Mutating a nanobody against a Fulvivirga DUF1697 domain-containing protein

The target is a DUF1697 domain-containing protein from Fulvivirga: MKHVCLLRGVNVSGSNKIKMAELREALESEVDLNNIQTYIQSGNIILDSELNKNEVSIKVHQCIKKSFGFDMPVLTLSQDELKAIKSANPYSDSDIKKQYFVFLFSIPEEEQIKKMNALSYPNEEFTITDSVVYYHPKEGYGKAKLSNNAFENKLKVRATARNLNTLETLIKLAQ

The starting nanobody, numbered sequentially along its chain, is: QVQLQESGGGLVQPGGSLRLSCAASGTIVSYNDMGWYRQAPGKERELVASITFFGFTRYAESVEGRFTISRDNVKNTLYLQMNSLKPEDTAMYYCRDKTKNSWGQGTQVTVSS

Here is the predicted structure of the unmutated complex.
């Protein structure tokens, strides 16, 4: 069964540096993880395993901690789950280069959601759910005031963001 | 059209257990954020337990450690396992598809000696 693992915060601003070749080699040494692929430097892993997604997340997390010393959150998804997230995007009619998905590692408190929805960001749209913040920076990510760190700080949860092109590529690779 | 059908409620003595089920059609439980809510007479409806699309869970403080939310993707069914039940747990229990903003009609749980 194919799994897609998303890592939080790998190779970001000089932090949590991991070479993708070393990551693949470390994961290939695990008995229950097979056919390891990575996509770009942001911690997107495609692998085969008969383990369930929680077990995969634990095994990948433990492997990274042992091999690289990082206590890195791991989110594991199937191809069908990625497709469902893409289909639920309320901004799917917007510019394809301006669609982002902020995957949440825990459920934000209602108070934090309410506070964030009350803030004014005239050039940015977002929709907060328990699992994903769907994000549309109307002027592009480079000009945006919000970021993965901003969503984490305001919602008080850990998160990892991916753009639409990455999501579509991961869906293709998880066939 | 989303349809949510709760079952498994009933009368139980304090300390007992019940398992609530929510059978779904017109939606896929494993692709949605789901929740169990309850409403006691004269009170507002409150969240009891949530499970995200990714399988992460959150519980009301009053039920944490006693209740477990889960789902069965093959049966397209959401569950609430309720252990160590107390009279304060007496309420109508509702299943909700939070992604589709759809509610079931509820199942009554009554905890009394």
């Amino acid at each position: 069964m194919k799994h897609v693992c998303l890592l939080r915060g790998v190779n970001v601003s000089g932090s949590n540096k991991i070479k993708m070749a070393e990551l693949r080699e470390a994961l290939e040494s695990e008995v229950d993880l097979n056919n390891i692929q990575t996509y770009i430097q942001s911690g997107n892993i495609i692998l085969d395993s008969e383990l369930n997604k929680n077990e995969v997340s634990i095994k990948v997390h433990q492997c990274i901690k042992k091999s690289f010393g990082f206590d890195m959150p791991v989110l594991t998804l199937s191809q069908d789950e990625l497709k469902a997230i893409k289909s639920a995007n309320p901004y799917s009619d917007s510019d394809i280069k301006k669609q982002y998905f902020v995957f949440l590692f825990s459920i934000p408190e209602e108070e934090q959601i309410k506070k964030m929805n009350a803030l004014s960001y005239p050039n940015e749209e977002f929709t907060i759910t328990d699992s994903v913040v769907y994000y549309h920076p109307k002027e592009g990510y480079g000009k945006a005031k919000l970021s993965n760190n901003a969503f984490e700080n305001k919602l008080k949860v850990r998160a990892t963001a991916r753009n639409l092109n990455t999501l579509e590529t991961l869906i293709k690779l998880a066939q | 059209q989303v349809q949510l059908q709760e079952s498994g409620g009933g009368l139980v003595q304090p300390g007992g257990s019940l398992r609530l089920s929510c059978a779904a059609s017109g939606t896929i439980v494993s692709y949605n954020d789901m929740g169990w809510y309850r409403q006691a007479p004269g009170k507002e409806r409150e969240l009891v337990a949530s499970i995200t699309f990714f399988g992460f869970t959150r519980y009301a403080e009053s039920v944490e450690g006693r209740f477990t939310i889960s789902r069965d993707n093959v049966k397209n069914t959401l569950y609430l396992q309720m252990n160590s039940l107390k009279p304060e747990d007496t309420a109508m229990y509702y299943c909700r598809d939070k992604t589709k903003n759809s509610w079931g009609q509820g199942t009554q749980v009554t905890v009394s000696s």

All structures and binding outcomes here are computed predictions, and none has been measured in an assay.

Round 1 introduces F54H in the binder's CDR2. Relative to the starting design, it greatly weakens the predicted association with the target. Phe54 rests against the target's Leu75, Leu77, Ile85, Phe103, Ser131 and Val132, a mostly hydrophobic patch. With histidine, no reliable binding arrangement emerges. The smaller, more polar ring is probably a poor partner for these side chains.

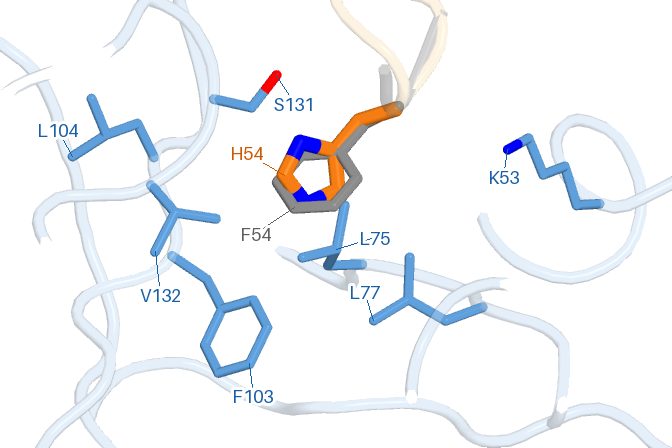
F54H overlaid on the earlier pose near target Leu75, Leu77, Phe103 and Val132, with the old side chain gray, the new one orange and target residues blue. Only one of the repeated predictions is pictured each time, with dashes for its possible hydrogen bonds; some don't hold up in repeat predictions, and the text doesn't count them.

Round 2 tests R58D, also in CDR2. This variant may well bind far less tightly than the starting design, according to the prediction. Arg58 lies along the target's Ile107 and Glu109, forming a hydrogen bond to the backbone of the first and a salt bridge with the second. The aspartate variant cannot be placed with confidence, plausibly because a short, negative side chain can make neither bond and would repel Glu109.

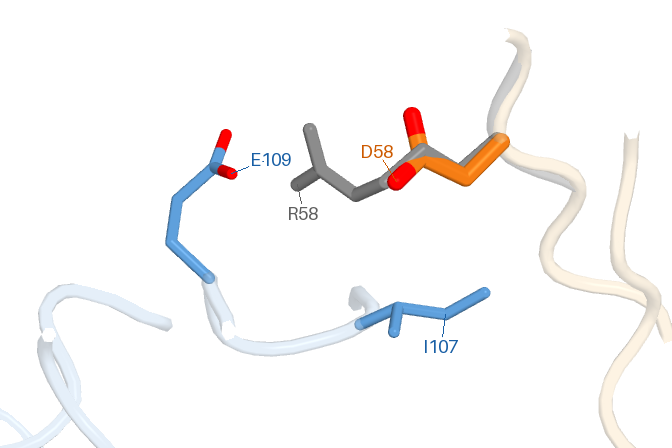
R58D overlaid on the earlier pose beside target Ile107 and Glu109.

Round 3 combines S30R and Y31F in CDR1. With both introduced, binding is predicted to improve. Ser30 has no consistent partner, whereas Arg30 forms a salt bridge with the target's Glu81. Phe31 keeps the tyrosine's contacts with Glu81 and Ala84 on a target helix and adds Asp80. In the binder's framework, Tyr37 gains a hydrogen bond to target Glu110, and Arg71 is no longer close to the like-charged target Lys53. Either mutation could be responsible, and both enter the working design.

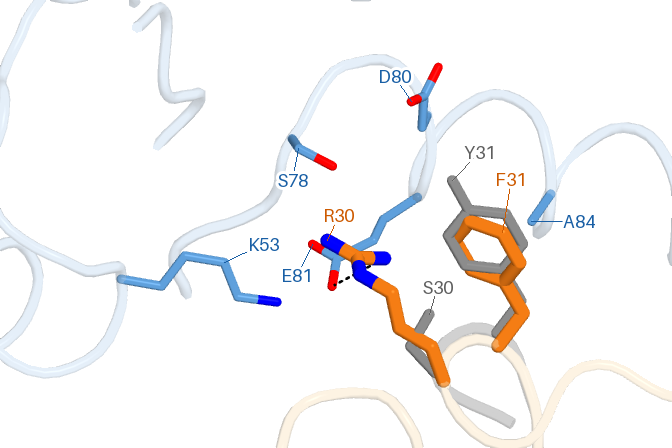
S30R and Y31F beside target Asp80, Glu81 and Ala84.

Round 4 pairs S50M with F54M in CDR2. If the binder takes these on, its predicted engagement is severely impaired. Ser50 only grazes the target's Ile107 and Asp130, while Phe54 occupies the hydrophobic patch, and the double mutant has no dependable pose. Methionine might crowd position 50 or substitute poorly for a flat ring at 54, but the two effects cannot be separated.

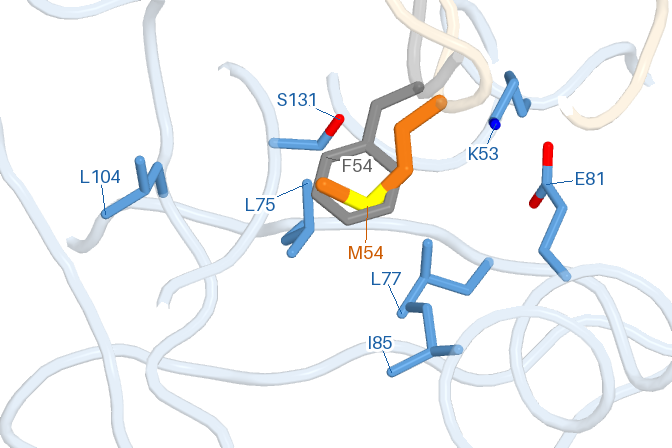
F54M near target Leu75, Leu77, Ile85 and Ser131.

Round 5 makes D33L in CDR1, which is very harmful to predicted binding. Asp33 hydrogen-bonds to the target loop carrying Asp130 and Ser131, using both its backbone and the serine. Leucine cannot form these side-chain bonds, and the complex becomes uncertain. The bonds apparently matter more than any repulsion between Asp33 and the nearby Asp130.

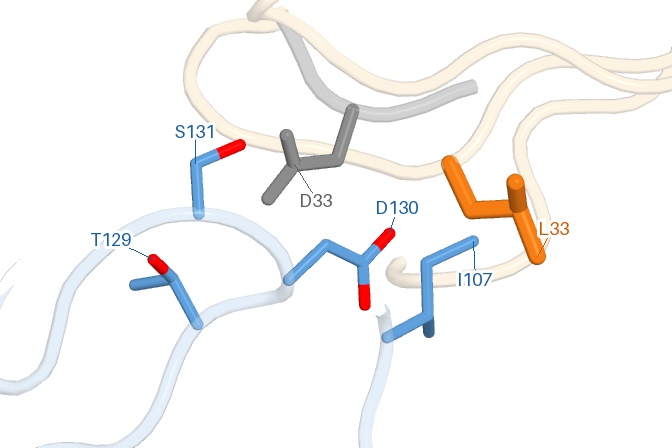
D33L beside target Thr129, Asp130 and Ser131.

Round 6 brings R30L and D33E together in CDR1. The pair seems to diminish predicted affinity sharply, and no convincing pose is found. Leucine cannot keep Arg30's salt bridge to target Glu81. Glutamate retains the charge of Asp33 but is a carbon longer, which could spoil the hydrogen bonds to the target's Asp130 and Ser131. The loss cannot be assigned to either mutation alone.

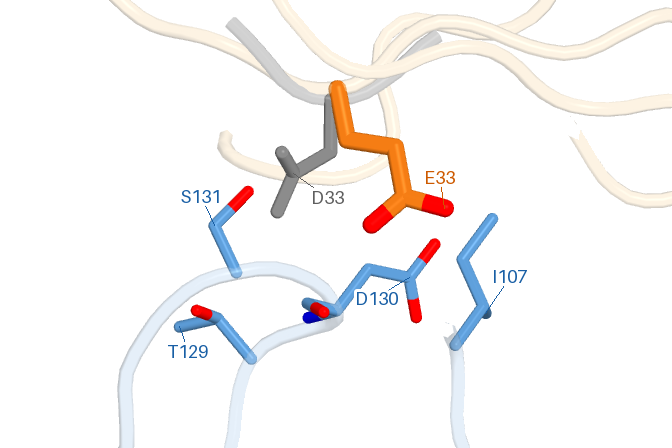
D33E overlaid on the earlier pose near target Asp130 and Ser131.

Round 7 tests F31S in CDR1. Relative to the working design, it weakens the modelled association. Phe31 covers the target's Asp80, Glu81 and Ala84, whereas serine makes no lasting contact. A new salt bridge between binder Arg96 and target Glu110 does not make up the difference. Although this stretch of helix is acidic, it appears to favor a broad ring lying across it.

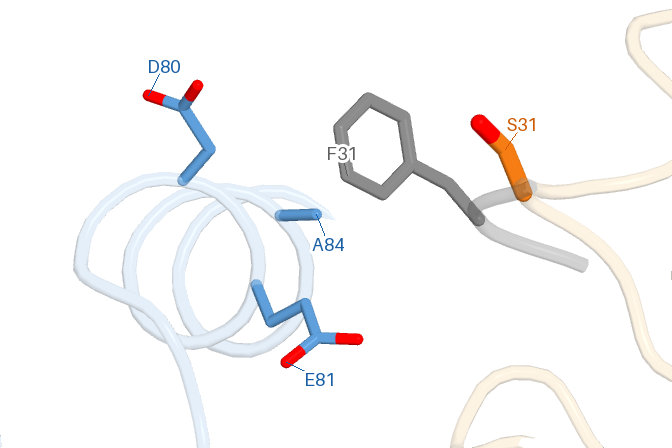
F31S beside target Asp80, Glu81 and Ala84.

Round 8 introduces V29I in CDR1. Taken alone, this variant may well bind more tightly than the working design in the model. Neither valine nor isoleucine is in steady contact with the target, so direct contacts do not explain the gain. Elsewhere, binder Leu47 now meets target Glu110 and binder Thr52 meets target Ser131, perhaps because the larger side chain adjusts how the nanobody sits. Ile29 is carried forward.

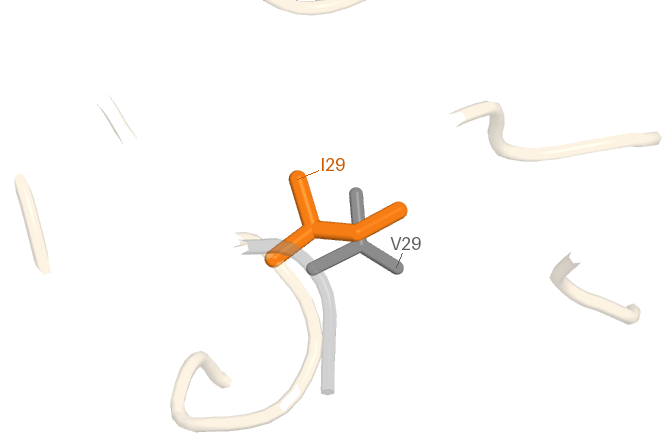
V29I, with no target residue close enough to be drawn.

Round 9 combines F56Y and R58S in CDR2. With these in place, binding is expected to weaken greatly. Phe56 touches the target's Leu75 and Phe105, but Tyr56 keeps only Phe105. Ser58 still reaches target Ile107, without the arginine's backbone hydrogen bond or its salt bridge to Glu109. The binder's Tyr37 and Leu47 also lose target Glu110, and Lys98 stops pressing against target Asp130. The lost arginine is a plausible cause, given R58D, though this round does not isolate it.

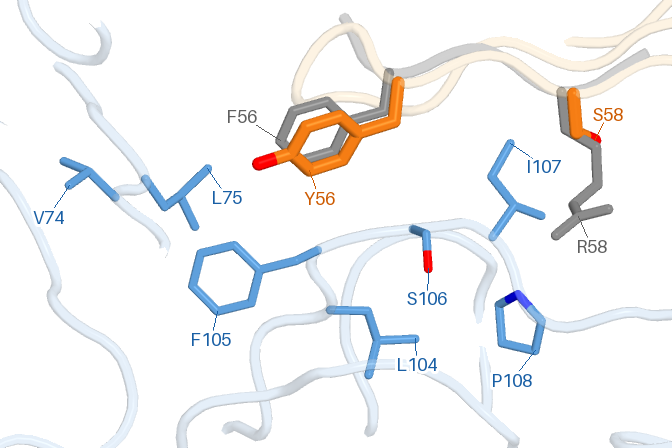
F56Y and R58S near target Leu75, Phe105 and Ile107.

Round 10 makes F54Y in CDR2. If the binder takes it on, predicted engagement is badly impaired. Phe54 sits against the target's Leu75, Leu77, Ile85, Ser131 and Val132, and adding just a hydroxyl leaves no trustworthy pose. Together with F54H, this suggests that an aromatic ring is not enough and that the patch disfavors polar atoms or a change in ring size.

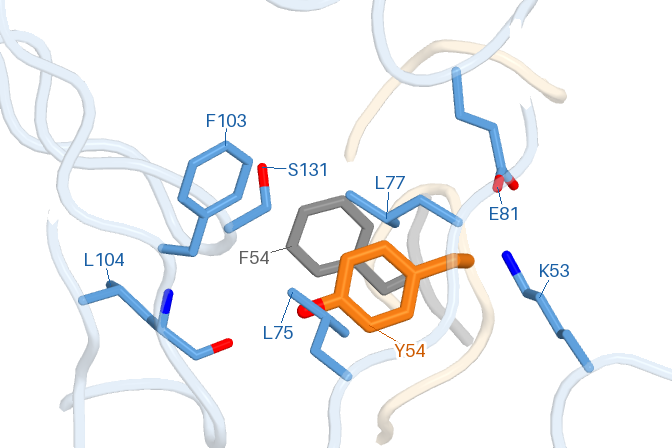
F54Y overlaid on the earlier pose near target Leu75, Leu77 and Phe103.

Round 11 tests T52S in CDR2, which is highly beneficial for predicted binding. Thr52 touches the target's Ile107, Asp130 and Ser131, and serine keeps only Ile107 and Asp130. Binder Lys98 also loses its packing against Asp130. However, the backbone of binder Phe53 regains a hydrogen bond to Ser131 seen in the starting design, and Phe56 reaches target Ser106. Removing a methyl group may let CDR2 settle more snugly against the target. Ser52 joins the working design.

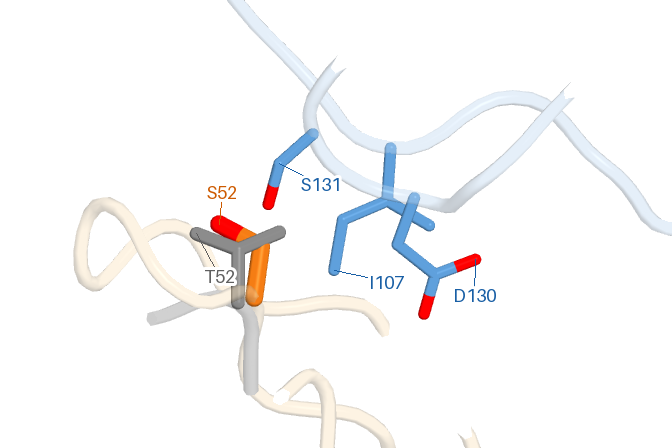
T52S beside target Ile107, Asp130 and Ser131.

Round 12 introduces S52K at the same position. It seems to diminish affinity drastically in the prediction. Serine fits against the target's Ile107 and Asp130, but the lysine variant finds no well-defined placement. A positive charge might be expected to suit Asp130, yet the preference for serine over both threonine and lysine points to a shortage of room.

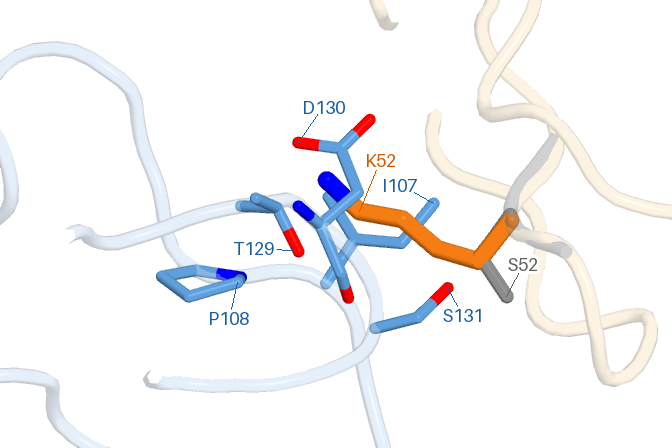
S52K overlaid on the earlier pose near target Ile107, Asp130 and Ser131.

Round 13 makes F56Y by itself. Relative to the working design, it leaves the computed association essentially unaltered. Both rings lie against the target's Leu75, Phe105 and Ser106, so position 56 apparently accommodates a hydroxyl where position 54 does not. This points to R58S as the main problem in round 9, although the working design has since changed. Phe56 stays.

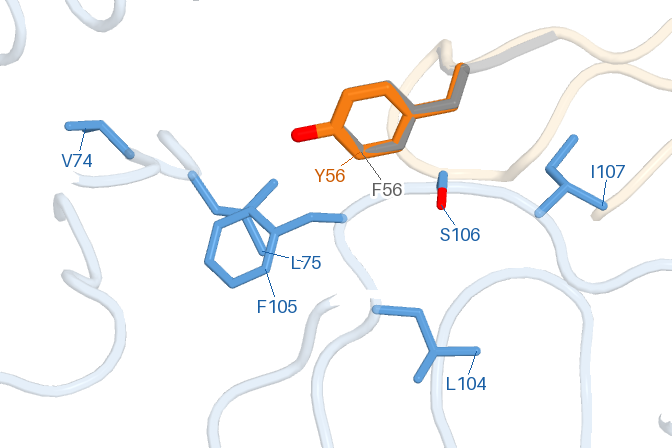
F56Y beside target Leu75, Phe105 and Ser106.

Round 14 pairs R30S in CDR1 with F56Y. The variant may well bind as tightly as the working design, by prediction. Tyr56 again preserves the phenylalanine's contacts. Arg30 by now only brushes the target's Ser78, Asp80 and Glu81, and Ser30 has no stable contact. Binder Tyr37 loses its hydrogen bond to target Glu110 at no evident cost. Since F56Y alone is neutral, Arg30 appears dispensable in this background. Neither mutation is kept.

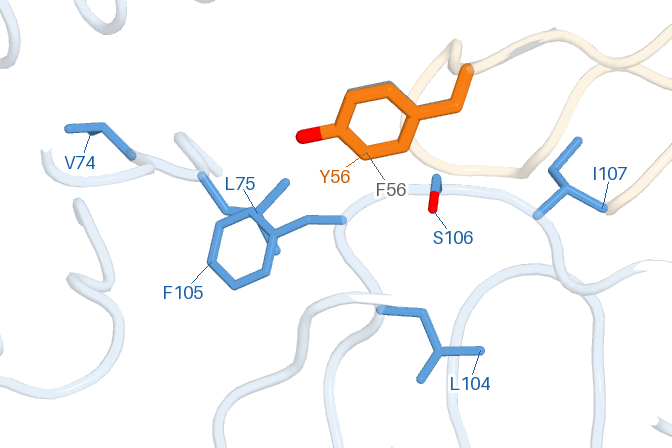
F56Y near target Leu75, Phe105, Ser106 and Ile107.

Round 15 tests T57L in CDR2. With it introduced, binding is predicted to stay about the same. Threonine and leucine both only skim the target's Ile107, which probably leaves little to gain from a more hydrophobic side chain. Added packing of binder Tyr37 against target Glu110, and of Lys98 against Asp130, brings no clear advantage. Thr57 stays.

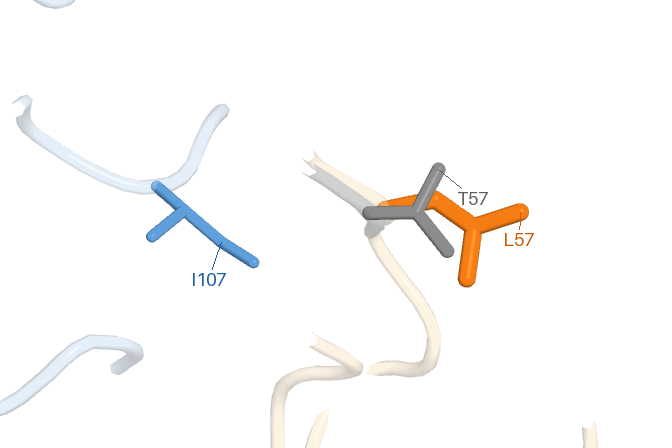
T57L beside target Ile107.

The best design is the one from round 11. It carries V29I, S30R, Y31F and T52S, has a confidently modelled interface, and is predicted to bind far better than the starting nanobody: QVQLQESGGGLVQPGGSLRLSCAASGTIIRFNDMGWYRQAPGKERELVASISFFGFTRYAESVEGRFTISRDNVKNTLYLQMNSLKPEDTAMYYCRDKTKNSWGQGTQVTVSS

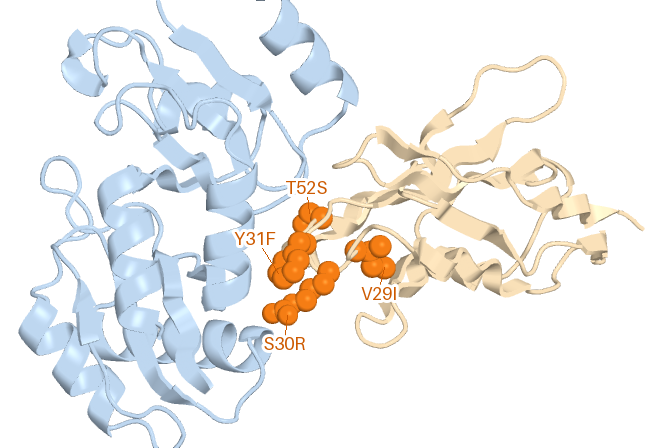
The final complex, with the target pale blue, the binder pale orange and the side chains that differ from the start shown as orange spheres.

Against this target, the predictions favor an aromatic CDR2 flanked by well-placed polar contacts. Binder Phe54 fills the hydrophobic patch around the target's Leu75, Leu77, Ile85, Phe103 and Val132, while phenylalanine or tyrosine at 56 covers Leu75, Phe105 and Ser106. Phe31 and Phe53 lie along the target helix at Glu81 and Ala84. Binder Asp33 supplies hydrogen bonds to the target's Asp130 and Ser131, and Lys98 in CDR3 forms a salt bridge with Asp130. Position 58 favors arginine, long and positive enough to engage both the target's Ile107 backbone and Glu109. Position 52 does best with a small serine, and isoleucine at 29 seems to help indirectly, while positions 30 and 57 appear more tolerant.

The predictions argue against polar rings at 54, a long side chain at 52, a short or acidic one at 58, loss of the ring at 31, and a hydrophobic replacement for Asp33.